# Designing a minibinder for the UPF0225 protein THMIRHAS_13470

The target is the UPF0225 protein THMIRHAS_13470 from Piscirickettsiaceae, possibly a single domain of it.

Target sequence: MNEINLCPCNSGKLYVDCCQPLHLNAQNALTAEQLMRSRYCAFVLHDADYLLRTWHPRTRPQTIEFEKNIVWTGLNINGRKQGRKKDQQGWVTFVAHYRVVDLEEPPQTGHLHETSFFSRDSAGHWYYEDGQIK

Starting binder, an 82-residue minibinder and the first parent sequence: MSAYERRRRRVRKLVQKLRTILEIALMQGLDSSDRRELRRIYREIRHSDDFDEIYRLAEEFVEYVKRVAPNVREFVENELAK

Folding the sequences together gives this model.
């Protein structure tokens, strides 16, 4: 029995009821925020395939490397512009908290403050396209 | 406090800012060669005892980040200005 299985995205739901269905390709994201939360969890879980397939082809990197010394510790959504079920694009502003765990450096904490831009393709699937770091 | 101690404190603050900039840059989906180069320059900065070398390497590091991760340019400028 899993005792602690809360979704890393800080929605308050269990992972199986929040981001896992998106990671398993059993559901598509309905909103830009939902996609953003699922991509945050993919960074936590080092799920490169999910990140690549939800990355807009115009901006998609060839590969993704994860920073092994970075541990994501929380997510707060601070704002949204569009990105609802009926919208074709959206912006999500968030703060993702992290801790650096490096044996040769003192431990430190930090945060990533970003406004991410999302758009839909002709089939209506949401994609991450670009982010402005603040 | 001596002039040396004031300069050493400024250098230490600079190096901490560069560590933060490195962390954010490495999150931007850079290819392997860019990630290696940024880490290499930062490591040289961390291991240098020469303040003039540290400033030169810091300039090289910052210009490299701005080139390979243009979406963080504003963040970098703000961080350095603090």
């Amino acid at each position: 029995m899993n005792e602690i299985n809360l979704c890393p995205c800080n929605s308050g739901k269990l992972y199986v009821d929040c981001c896992q269905p998106l990671h398993l390709n059993a559901q598509n994201a309905l909103t830009a925020e939902q996609l953003m939360r699922s991509r945050y969890c993919a960074f936590v879980l080092h799920d490169a395939d999910y990140l690549l397939r939800t990355w807009h082809p115009r901006t998609r990197p060839q590969t993704i490397e994860f920073e092994k010394n970075i541990v994501w510790t929380g997510l707060n959504i601070n704002g949204r512009k569009q990105g609802r079920k009926k919208d074709q694009q959206g912006w999500v502003t968030f703060v993702a908290h992290y801790r650096v765990v490096d044996l040769e450096e003192p431990p430190q904490t930090g945060h990533l403050h970003e406004t991410s831009f999302f758009s839909r393709d002709s089939a209506g699937h949401w994609y991450y396209e670009d982010g402005q770091i603040k | 406090m001596s002039a040396y101690e004031r300069r050493r404190r400024r250098v230490r603050k600079l190096v901490q800012k560069l560590r933060t900039i490195l962390e954010i840059a490495l999150m931007q989906g850079l290819d392997s060669s860019d990630r290696r180069e940024l880490r290499r320059i930062y490591r040289e900065i961390r291991h240098s005892d020469d303040f003039d070398e540290i400033y030169r390497l810091a300039e090289e590091f910052v210009e490299y980040v701005k080139r390979v991760a243009p979406n963080v340019r504003e963040f970098v400028e703000n961080e350095l200005a603090k």

Every structure and outcome here is a computed prediction, and none comes from a laboratory measurement.

## Helix 1 and the target's acidic loops

Arg19, in the binder's helix 1, rests against the target's Glu105 and Gln108, forms a salt bridge with Glu105 and hydrogen-bonds to the Pro106 backbone. Is predicted binding preserved in the R19N variant?

No, it is reduced, so the parent sequence stays. Asn19 only grazes Gln108, and the binder's Gln16 loses its hydrogen bond to that residue. Asparagine is probably too short, as well as uncharged, to take over arginine's role.

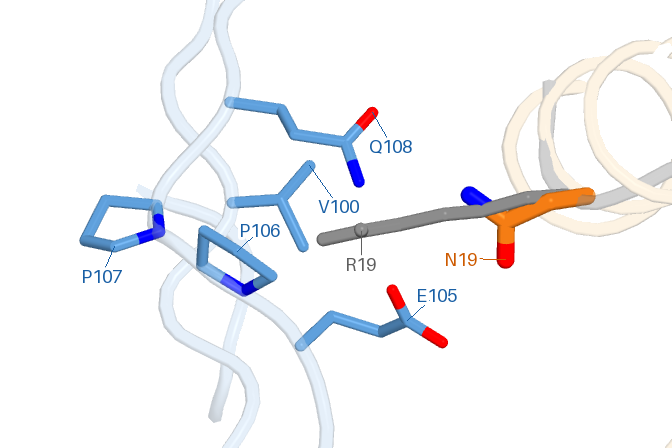
R19N beside the target's Glu105, Pro106 and Gln108, with the old side chain gray, the new one orange and target residues blue. Dashes in these pictures mark polar contacts in a single prediction; a bond that most other predictions lack is treated as absent in the text.

In the binder's helix 2, Arg43 and Arg46 form salt bridges with the target's Glu104 and Glu105 respectively, while Glu74 in helix 4 brushes its Gln132. Will R43T/R46H/E74K let the binder engage the target more strongly in the model?

No, far less strongly, and the design is dropped. It has no reliable docked position. Losing positive charge opposite an acidic loop is a plausible cause, though the replacements cannot be judged separately.

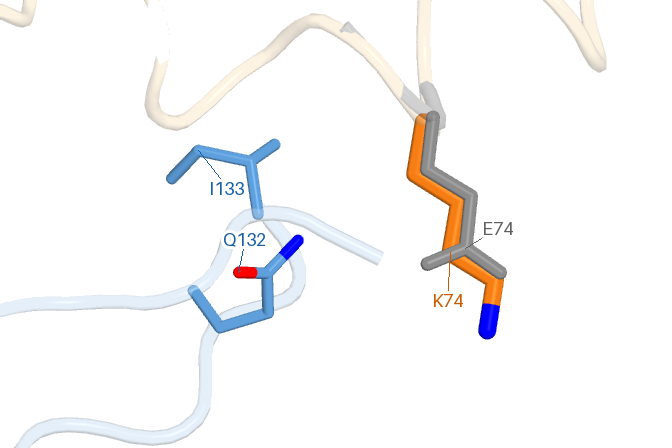
E74K near the target's Gln132 and Ile133, with the variant laid onto the parent's pose.

Binder Leu26 lies against the target's Glu67, and Arg35 pairs with its Glu65 and Glu67. What would you expect R19E/L26I/R35T, which also reverses the charge facing Glu105, to do to binding?

Probably weaken it greatly, so the parent is kept. The binder shifts: Glu19 hydrogen-bonds to the target's Asn69, Ile26 meets Glu65, and Thr35 hardly touches it. Binder Arg12 picks up Glu104 and Glu105, but Glu23 leaves the target's Tyr98 and Val100. A more negative binder likely suits these acidic loops poorly.

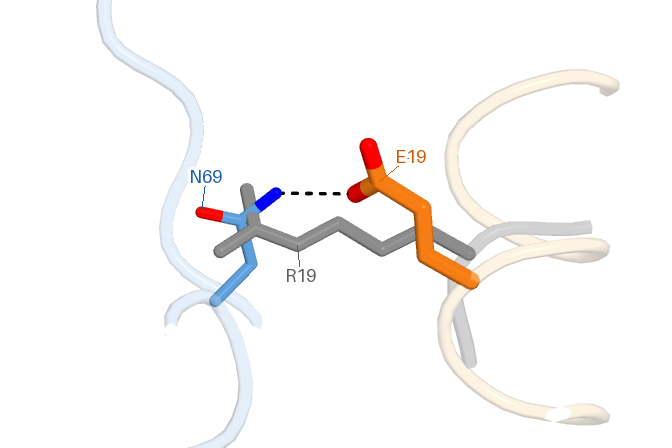
R19E beside the target's Asn69, with the old binder laid onto the new pose.

Binder Glu23 hydrogen-bonds to the target's Tyr98 and Gln108 and lies on Tyr98 and Val100, while Ile24 contacts its Leu112. Is R19N/E23A/I24V, which shortens these along with Arg19, predicted to hold the target more firmly?

No, about as firmly, and the parent stands. In a shifted pose, Asn19 hydrogen-bonds to the target's Asn69, Ala23 meets Glu67 and Ile70, and Val24 skims Leu112. Binder Arg12 reaches Glu105, while Met27 loses Ile70 and Tyr98. The new arrangement may offset the cost that R19N carries alone.

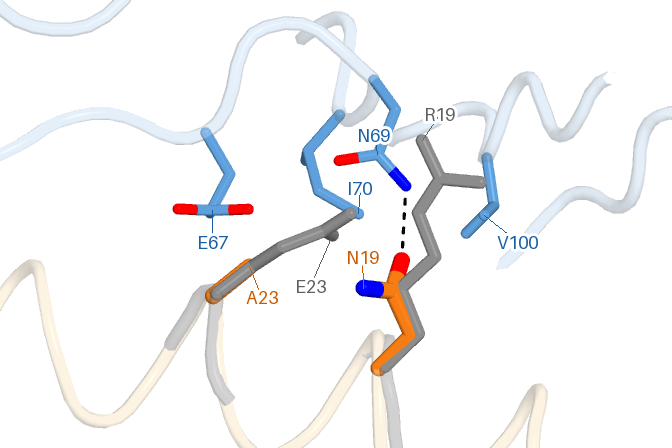
R19N and E23A near the target's Glu67, Asn69 and Ile70, with the old binder laid onto the new pose.

## Helix 2 and the target's Glu65–Glu67 loop

Arg39 in the binder's helix 2 forms a salt bridge with the target's Glu67. Does modelled binding survive R39Y?

It is sharply reduced, and the replacement is discarded. Tyr39 hydrogen-bonds to Glu67 but cannot complement its charge, which likely matters here. Binder Gln16, Gln28 and Asn71 also lose contacts farther away.

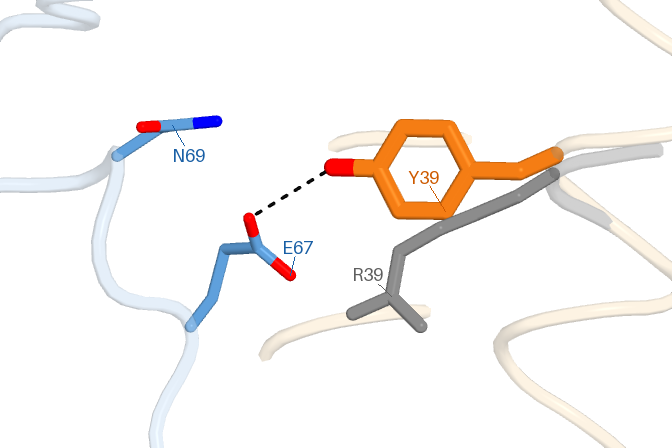
R39Y beside the target's Glu67 and Asn69.

The binder's loop residue Gly29 just touches the target's Pro61, Arg35 pairs with Glu65 and Glu67, and Asn71 in helix 4 hydrogen-bonds with Gly131 and Gln132. Will G29N/R35K/N71I make the predicted interaction stronger?

No, much weaker, leaving the parent in place. No dependable pose emerges. Isoleucine cannot make asparagine's side-chain hydrogen bond, and the loop may need glycine's flexibility, but neither idea is tested alone.

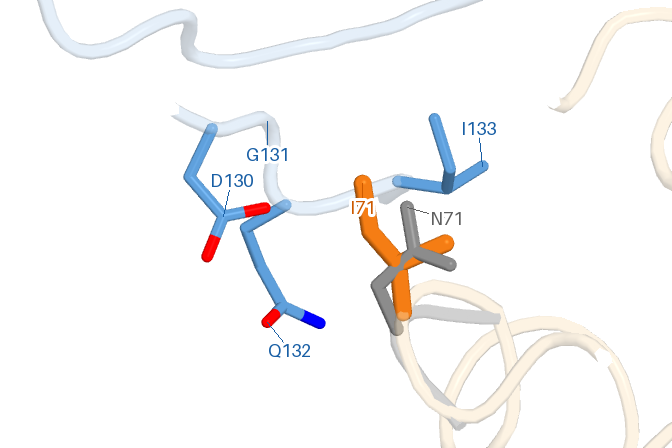
N71I near the target's Gly131, Gln132 and Ile133, with the variant laid onto the parent's pose.

What would you expect from R35K by itself, exchanging the binder arginine that pairs with the target's Glu65 and Glu67 for lysine?

Probably stronger binding, and this design becomes the parent sequence. Lys35 keeps the salt bridge to Glu67 and hydrogen-bonds to the Glu65 backbone. Its compact charged tip may fit this loop better. The previous design's loss therefore seems to involve G29N, N71I or both.

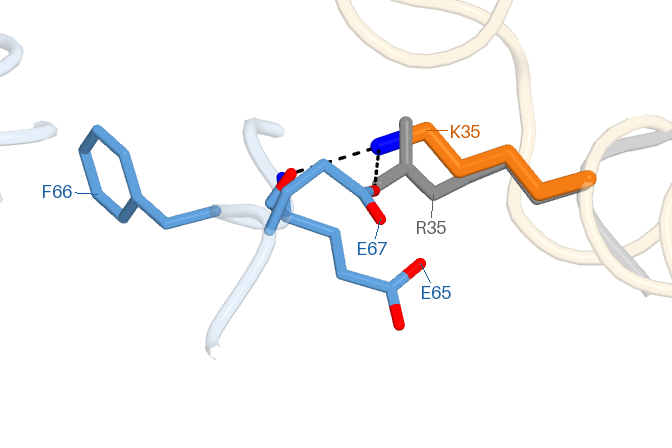
R35K beside the target's Glu65, Phe66 and Glu67.

## Helix 1 over the target's strands, and nearby helix 2

Binder Glu23 contacts the target's Tyr98, Val100 and Gln108, Ile24 rests on Tyr98 and Leu112, and Tyr42 in helix 2 grazes Glu105. Does E23I/I24V/Y42V leave the target more firmly bound in the prediction?

No, less firmly, so the R35K parent remains. Ile23 still lies on Tyr98 and Val100, without glutamate's hydrogen bonds. Val24 scarcely reaches its neighbours, Val42 has no lasting contact, and binder Arg19 loses its bond to the Pro106 backbone. The smaller valines may leave the interface underfilled.

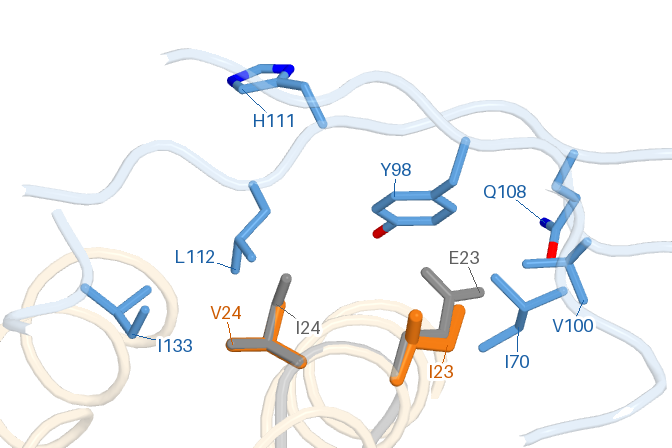
E23I and I24V among the target's Tyr98, Val100, Gln108 and Leu112.

Leu26 in the binder's helix 1 leans on the target's Glu67. Is computed binding preserved with L26Q?

No, it is reduced, and Leu26 stays. Gln26 makes only glancing contact with Glu67, and the pose moves. Leucine probably fits against the carbon stem of the glutamate, so a charged neighbour need not call for a polar residue.

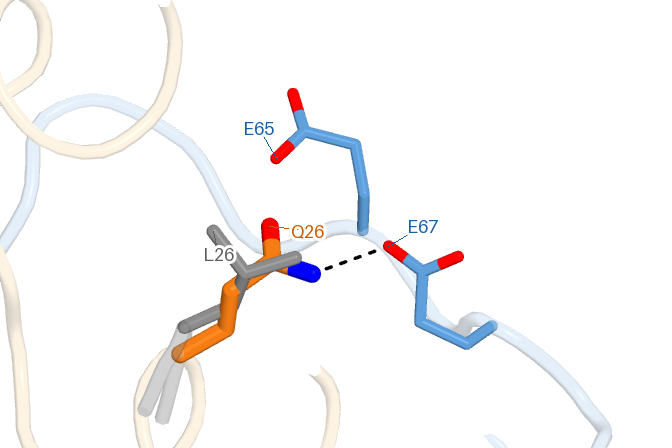
L26Q near the target's Glu65 and Glu67, with the old binder laid onto the new pose.

Binder Gly29 has no consistent target contact in this parent, while Arg39 and Arg46 pair with the target's Glu67 and Glu105 respectively. Will G29V/R39Y/R46Y strengthen the modelled engagement?

No, it weakens, and the design is set aside. Val29 gains contact with the target's Trp55 and Pro61, Tyr39 brushes Leu103, and Tyr46 rests on Glu105. The added packing apparently fails to repay the lost charge pairing, even though binder Arg43 now pairs with Glu104.

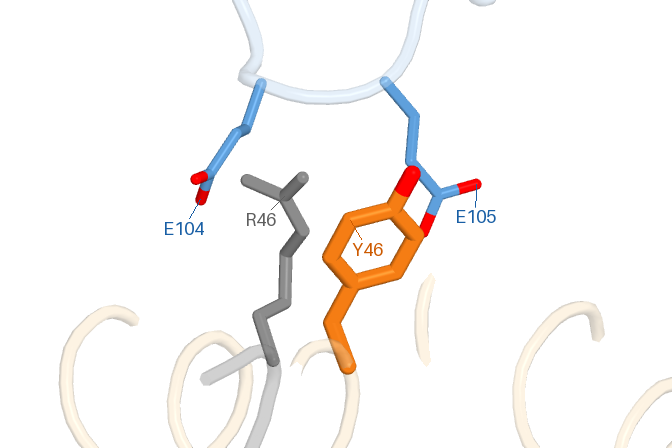
R46Y beside the target's Glu104 and Glu105.

## The binder's polar contacts and helix 4

Binder Arg19 pairs with the target's Glu105, Arg39 pairs with Glu67, and Asn71 hydrogen-bonds along the Gly131–Ile133 strand. What is R19S/R39A/N71T expected to do to binding strength?

Probably lower it a great deal, and the parent is unchanged. The prediction settles on no trustworthy arrangement. Removing positive charge opposite both acidic loops is a likely reason, with the share due to Thr71 unknown.

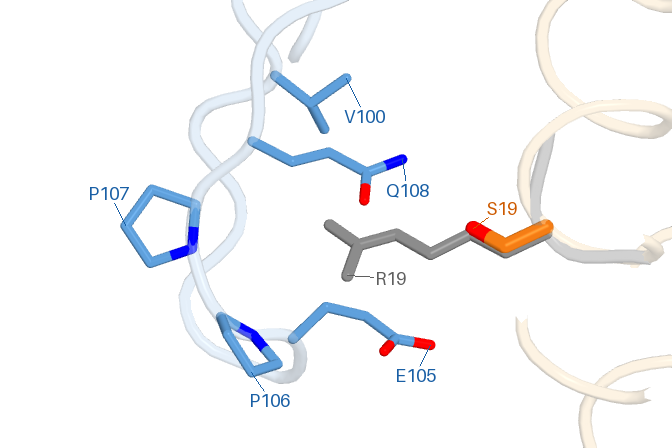
R19S near the target's Glu105, Pro106 and Gln108, with the variant laid onto the parent's pose.

Binder Arg19 faces the target's Glu105, Lys35 holds Glu65 and Glu67, and Phe75 in helix 4 covers Ile133 and Lys134. Is the target predicted to be bound more firmly by R19W/K35S/F75Q?

No, far less firmly, so none of these is retained. The binder's placement is too uncertain to read contacts from. The design gives up charge pairing and aromatic packing together, and either could contribute.

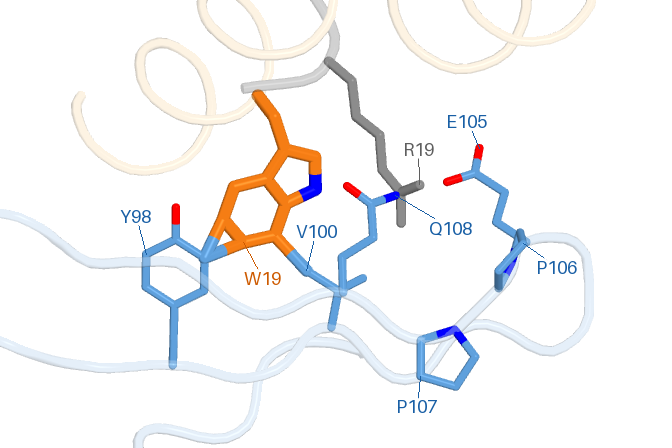
R19W near the target's Val100, Glu105 and Gln108.

Binder Glu23 sits on the target's Tyr98 and Val100, Tyr42 skims Glu105, and Asn71 bonds to the Gly131–Ile133 strand. Is predicted binding maintained in E23G/Y42H/N71L?

No, it falls steeply, and the parent carries on. The binder moves, leaving Gly23 barely against the target's Glu67 and Ile70, His42 without a stable partner and Arg19 parted from Glu105. Leu71 lies on Gly131 and keeps the backbone bond to Ile133, but loses the other hydrogen bonds. Glycine may also loosen helix 1.

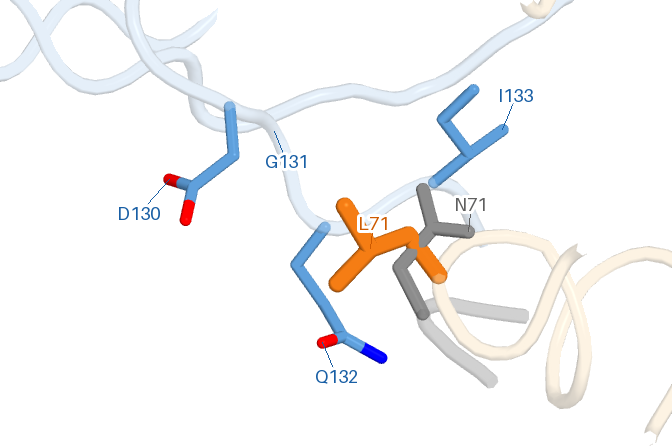
N71L beside the target's Gly131, Gln132 and Ile133.

## From the middle of helix 1 into helix 2

Along the binder's helix 1, Arg19 pairs with the target's Glu105, Leu26 touches Glu67 and Gln28 rests on Ile133. Will R19L/L26F/Q28K give stronger engagement in the model?

No, weaker, and the design is not kept. Leu19 meets the target's Asn69 and Val100, and Phe26 stays on Glu67. Lys28 retains Ile133 while adding a salt bridge to Glu114 and a hydrogen bond to Tyr128. However, the shifted pose pulls binder Glu23 off Tyr98, which may help outweigh these gains.

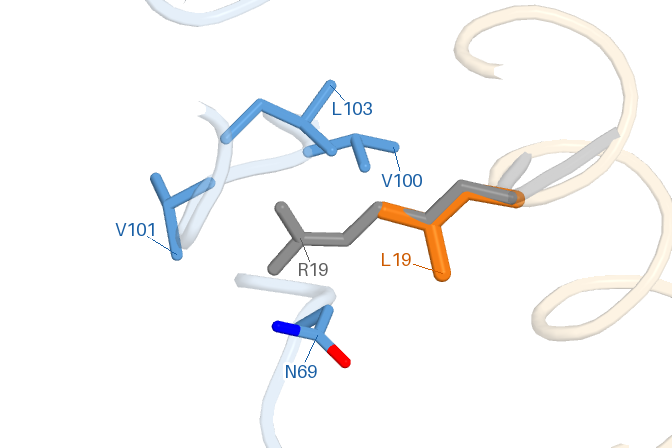
R19L near the target's Asn69, Val100 and Leu103, with the old binder laid onto the new pose.

Binder Met27 nestles against the target's Ile70, Trp72 and Tyr98, Leu26 lies on Glu67, and Ser32 in helix 2 sits by Glu65. What would you expect of L26S/M27A/S32F?

Probably much weaker binding, so the parent holds. No convincing complex is predicted. Serine and alanine would strip nonpolar bulk from the centre of the interface, though a poorly fitting Phe32 could also contribute.

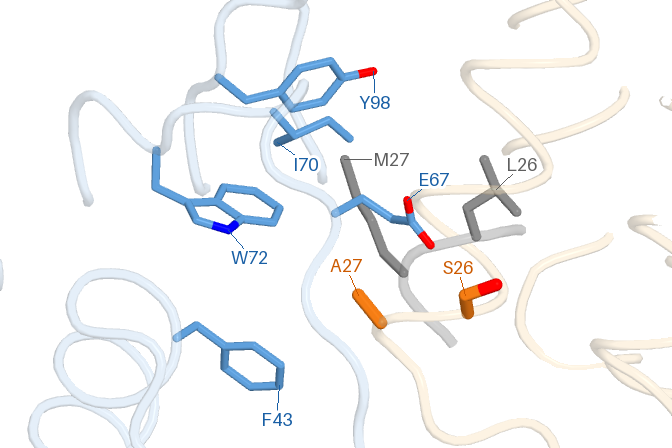
M27A and L26S near the target's Glu67, Ile70, Trp72 and Tyr98.

Binder Arg19 pairs with the target's Glu105, Glu23 bonds to Tyr98 and Gln108, and Leu26 contacts Glu67. Does R19Y/E23R/L26I tighten the predicted hold on the target?

No, it loosens greatly, and the design is dropped. Tyr19 lies on the target's Val100, Glu105 and Gln108 without a salt bridge, and Ile26 keeps Glu67. Arg23 only brushes Tyr98 and nearby residues. Positive charge seems of little use on this largely nonpolar patch.

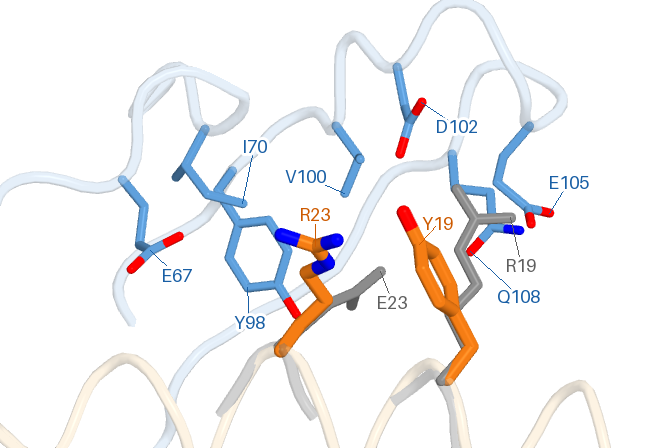
R19Y and E23R among the target's Tyr98, Val100, Glu105 and Gln108.

Binder Glu23 lies on the target's Tyr98 and Val100 and bonds to Tyr98 and Gln108. Tyr42 grazes Glu105, and the binder's own Arg67, in helix 3, has no regular target contact. Is modelled binding preserved in E23I/Y42R/R67K?

It is preserved and improved, making this the new parent sequence. Ile23 covers Tyr98 and Val100, Arg42 forms a salt bridge with Glu105, and Lys67 stays clear of the target. Binder Arg19 and Thr20 gain hydrogen bonds to Gln108, perhaps standing in for Glu23. Since E23I also appears in a weaker design, the new salt bridge and the retained Ile24 are plausible contributors, but no replacement is isolated.

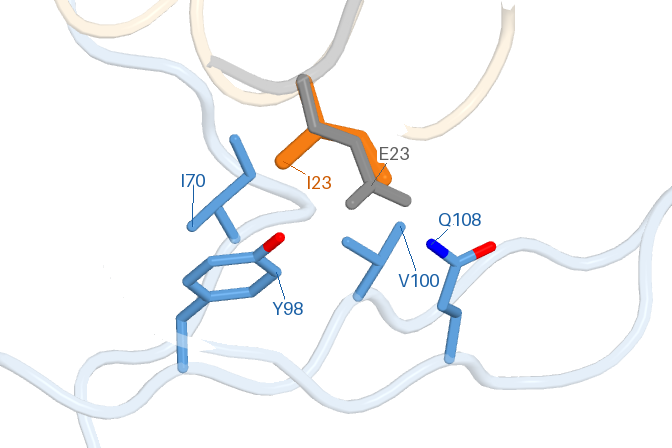
E23I beside the target's Tyr98, Val100 and Gln108.

In this parent, binder Met27 contacts the target's Ile70, Trp72, Tyr98 and Leu112, Gln28 rests on Ile133, and Ser32 hardly reaches Glu65. Will M27L/Q28V/S32P let the binder engage more strongly in the prediction?

Yes, more strongly, and all three replacements are carried forward. Leu27 keeps Ile70, Trp72 and Tyr98, Val28 stays on Ile133, and Pro32 remains marginal. Binder Ile24 gains contact with Tyr98, and Lys35 adds a salt bridge to Glu65. Branched nonpolar side chains may fit more snugly, and proline may steady the start of helix 2, though their separate effects are unknown.

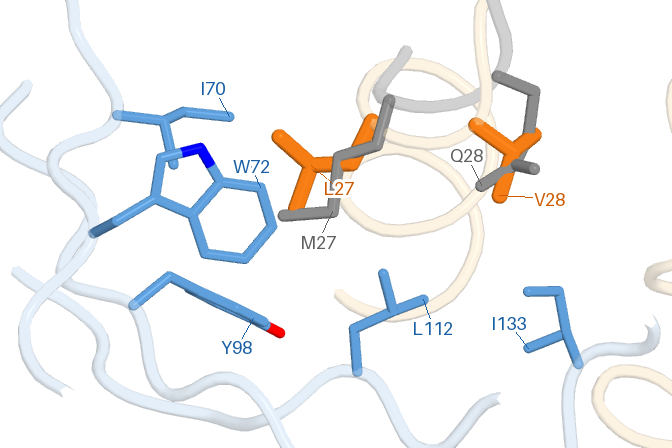
M27L and Q28V against the target's Ile70, Trp72, Tyr98 and Ile133.

## The interface as a whole

That last design is the best overall, carrying E23I/M27L/Q28V/S32P/R35K/Y42R/R67K. Its interface is confidently modelled, and its predicted binding is far better than that of the starting binder.

Final sequence: MSAYERRRRRVRKLVQKLRTILIIALLVGLDPSDKRELRRIRREIRHSDDFDEIYRLAEEFVEYVKKVAPNVREFVENELAK

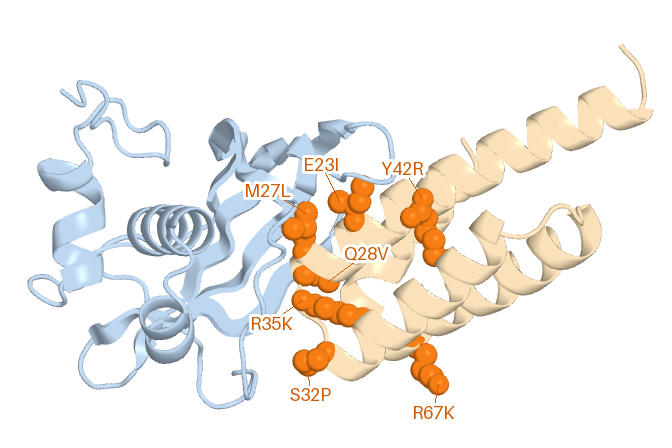
The final complex, with the target pale blue, the binder pale orange and side chains that differ from the start shown as orange spheres.

What does this target want from a binder? The predictions favor a nonpolar centre flanked by positive charge. Binder Ile23, Ile24, Leu27 and Val28 cover the target's strand residues Ile70, Trp72, Tyr98, Val100, Leu112 and Ile133, with Leu26 against Glu67. On one flank, binder Lys35 and Arg39 meet the Glu65–Glu67 loop. On the other, Arg19, Arg42 and Arg46 meet the Glu104–Glu105 loop. Binder Gln16, Arg19 and Thr20 hydrogen-bond to the target's Gln108, while in helix 4 Asn71 bonds along the Gly131–Ile133 strand and Val72 and Phe75 cover Ile133.

Single replacements give the clearest evidence, favoring lysine over arginine at binder position 35 and arguing against asparagine at 19, glutamine at 26 and tyrosine at 39. More tentatively, the predictions from combined replacements disfavor removing positive charge opposite the acidic loops, cutting positions 26 and 27 down to small side chains, placing arginine at 23, and replacing Asn71 or Phe75.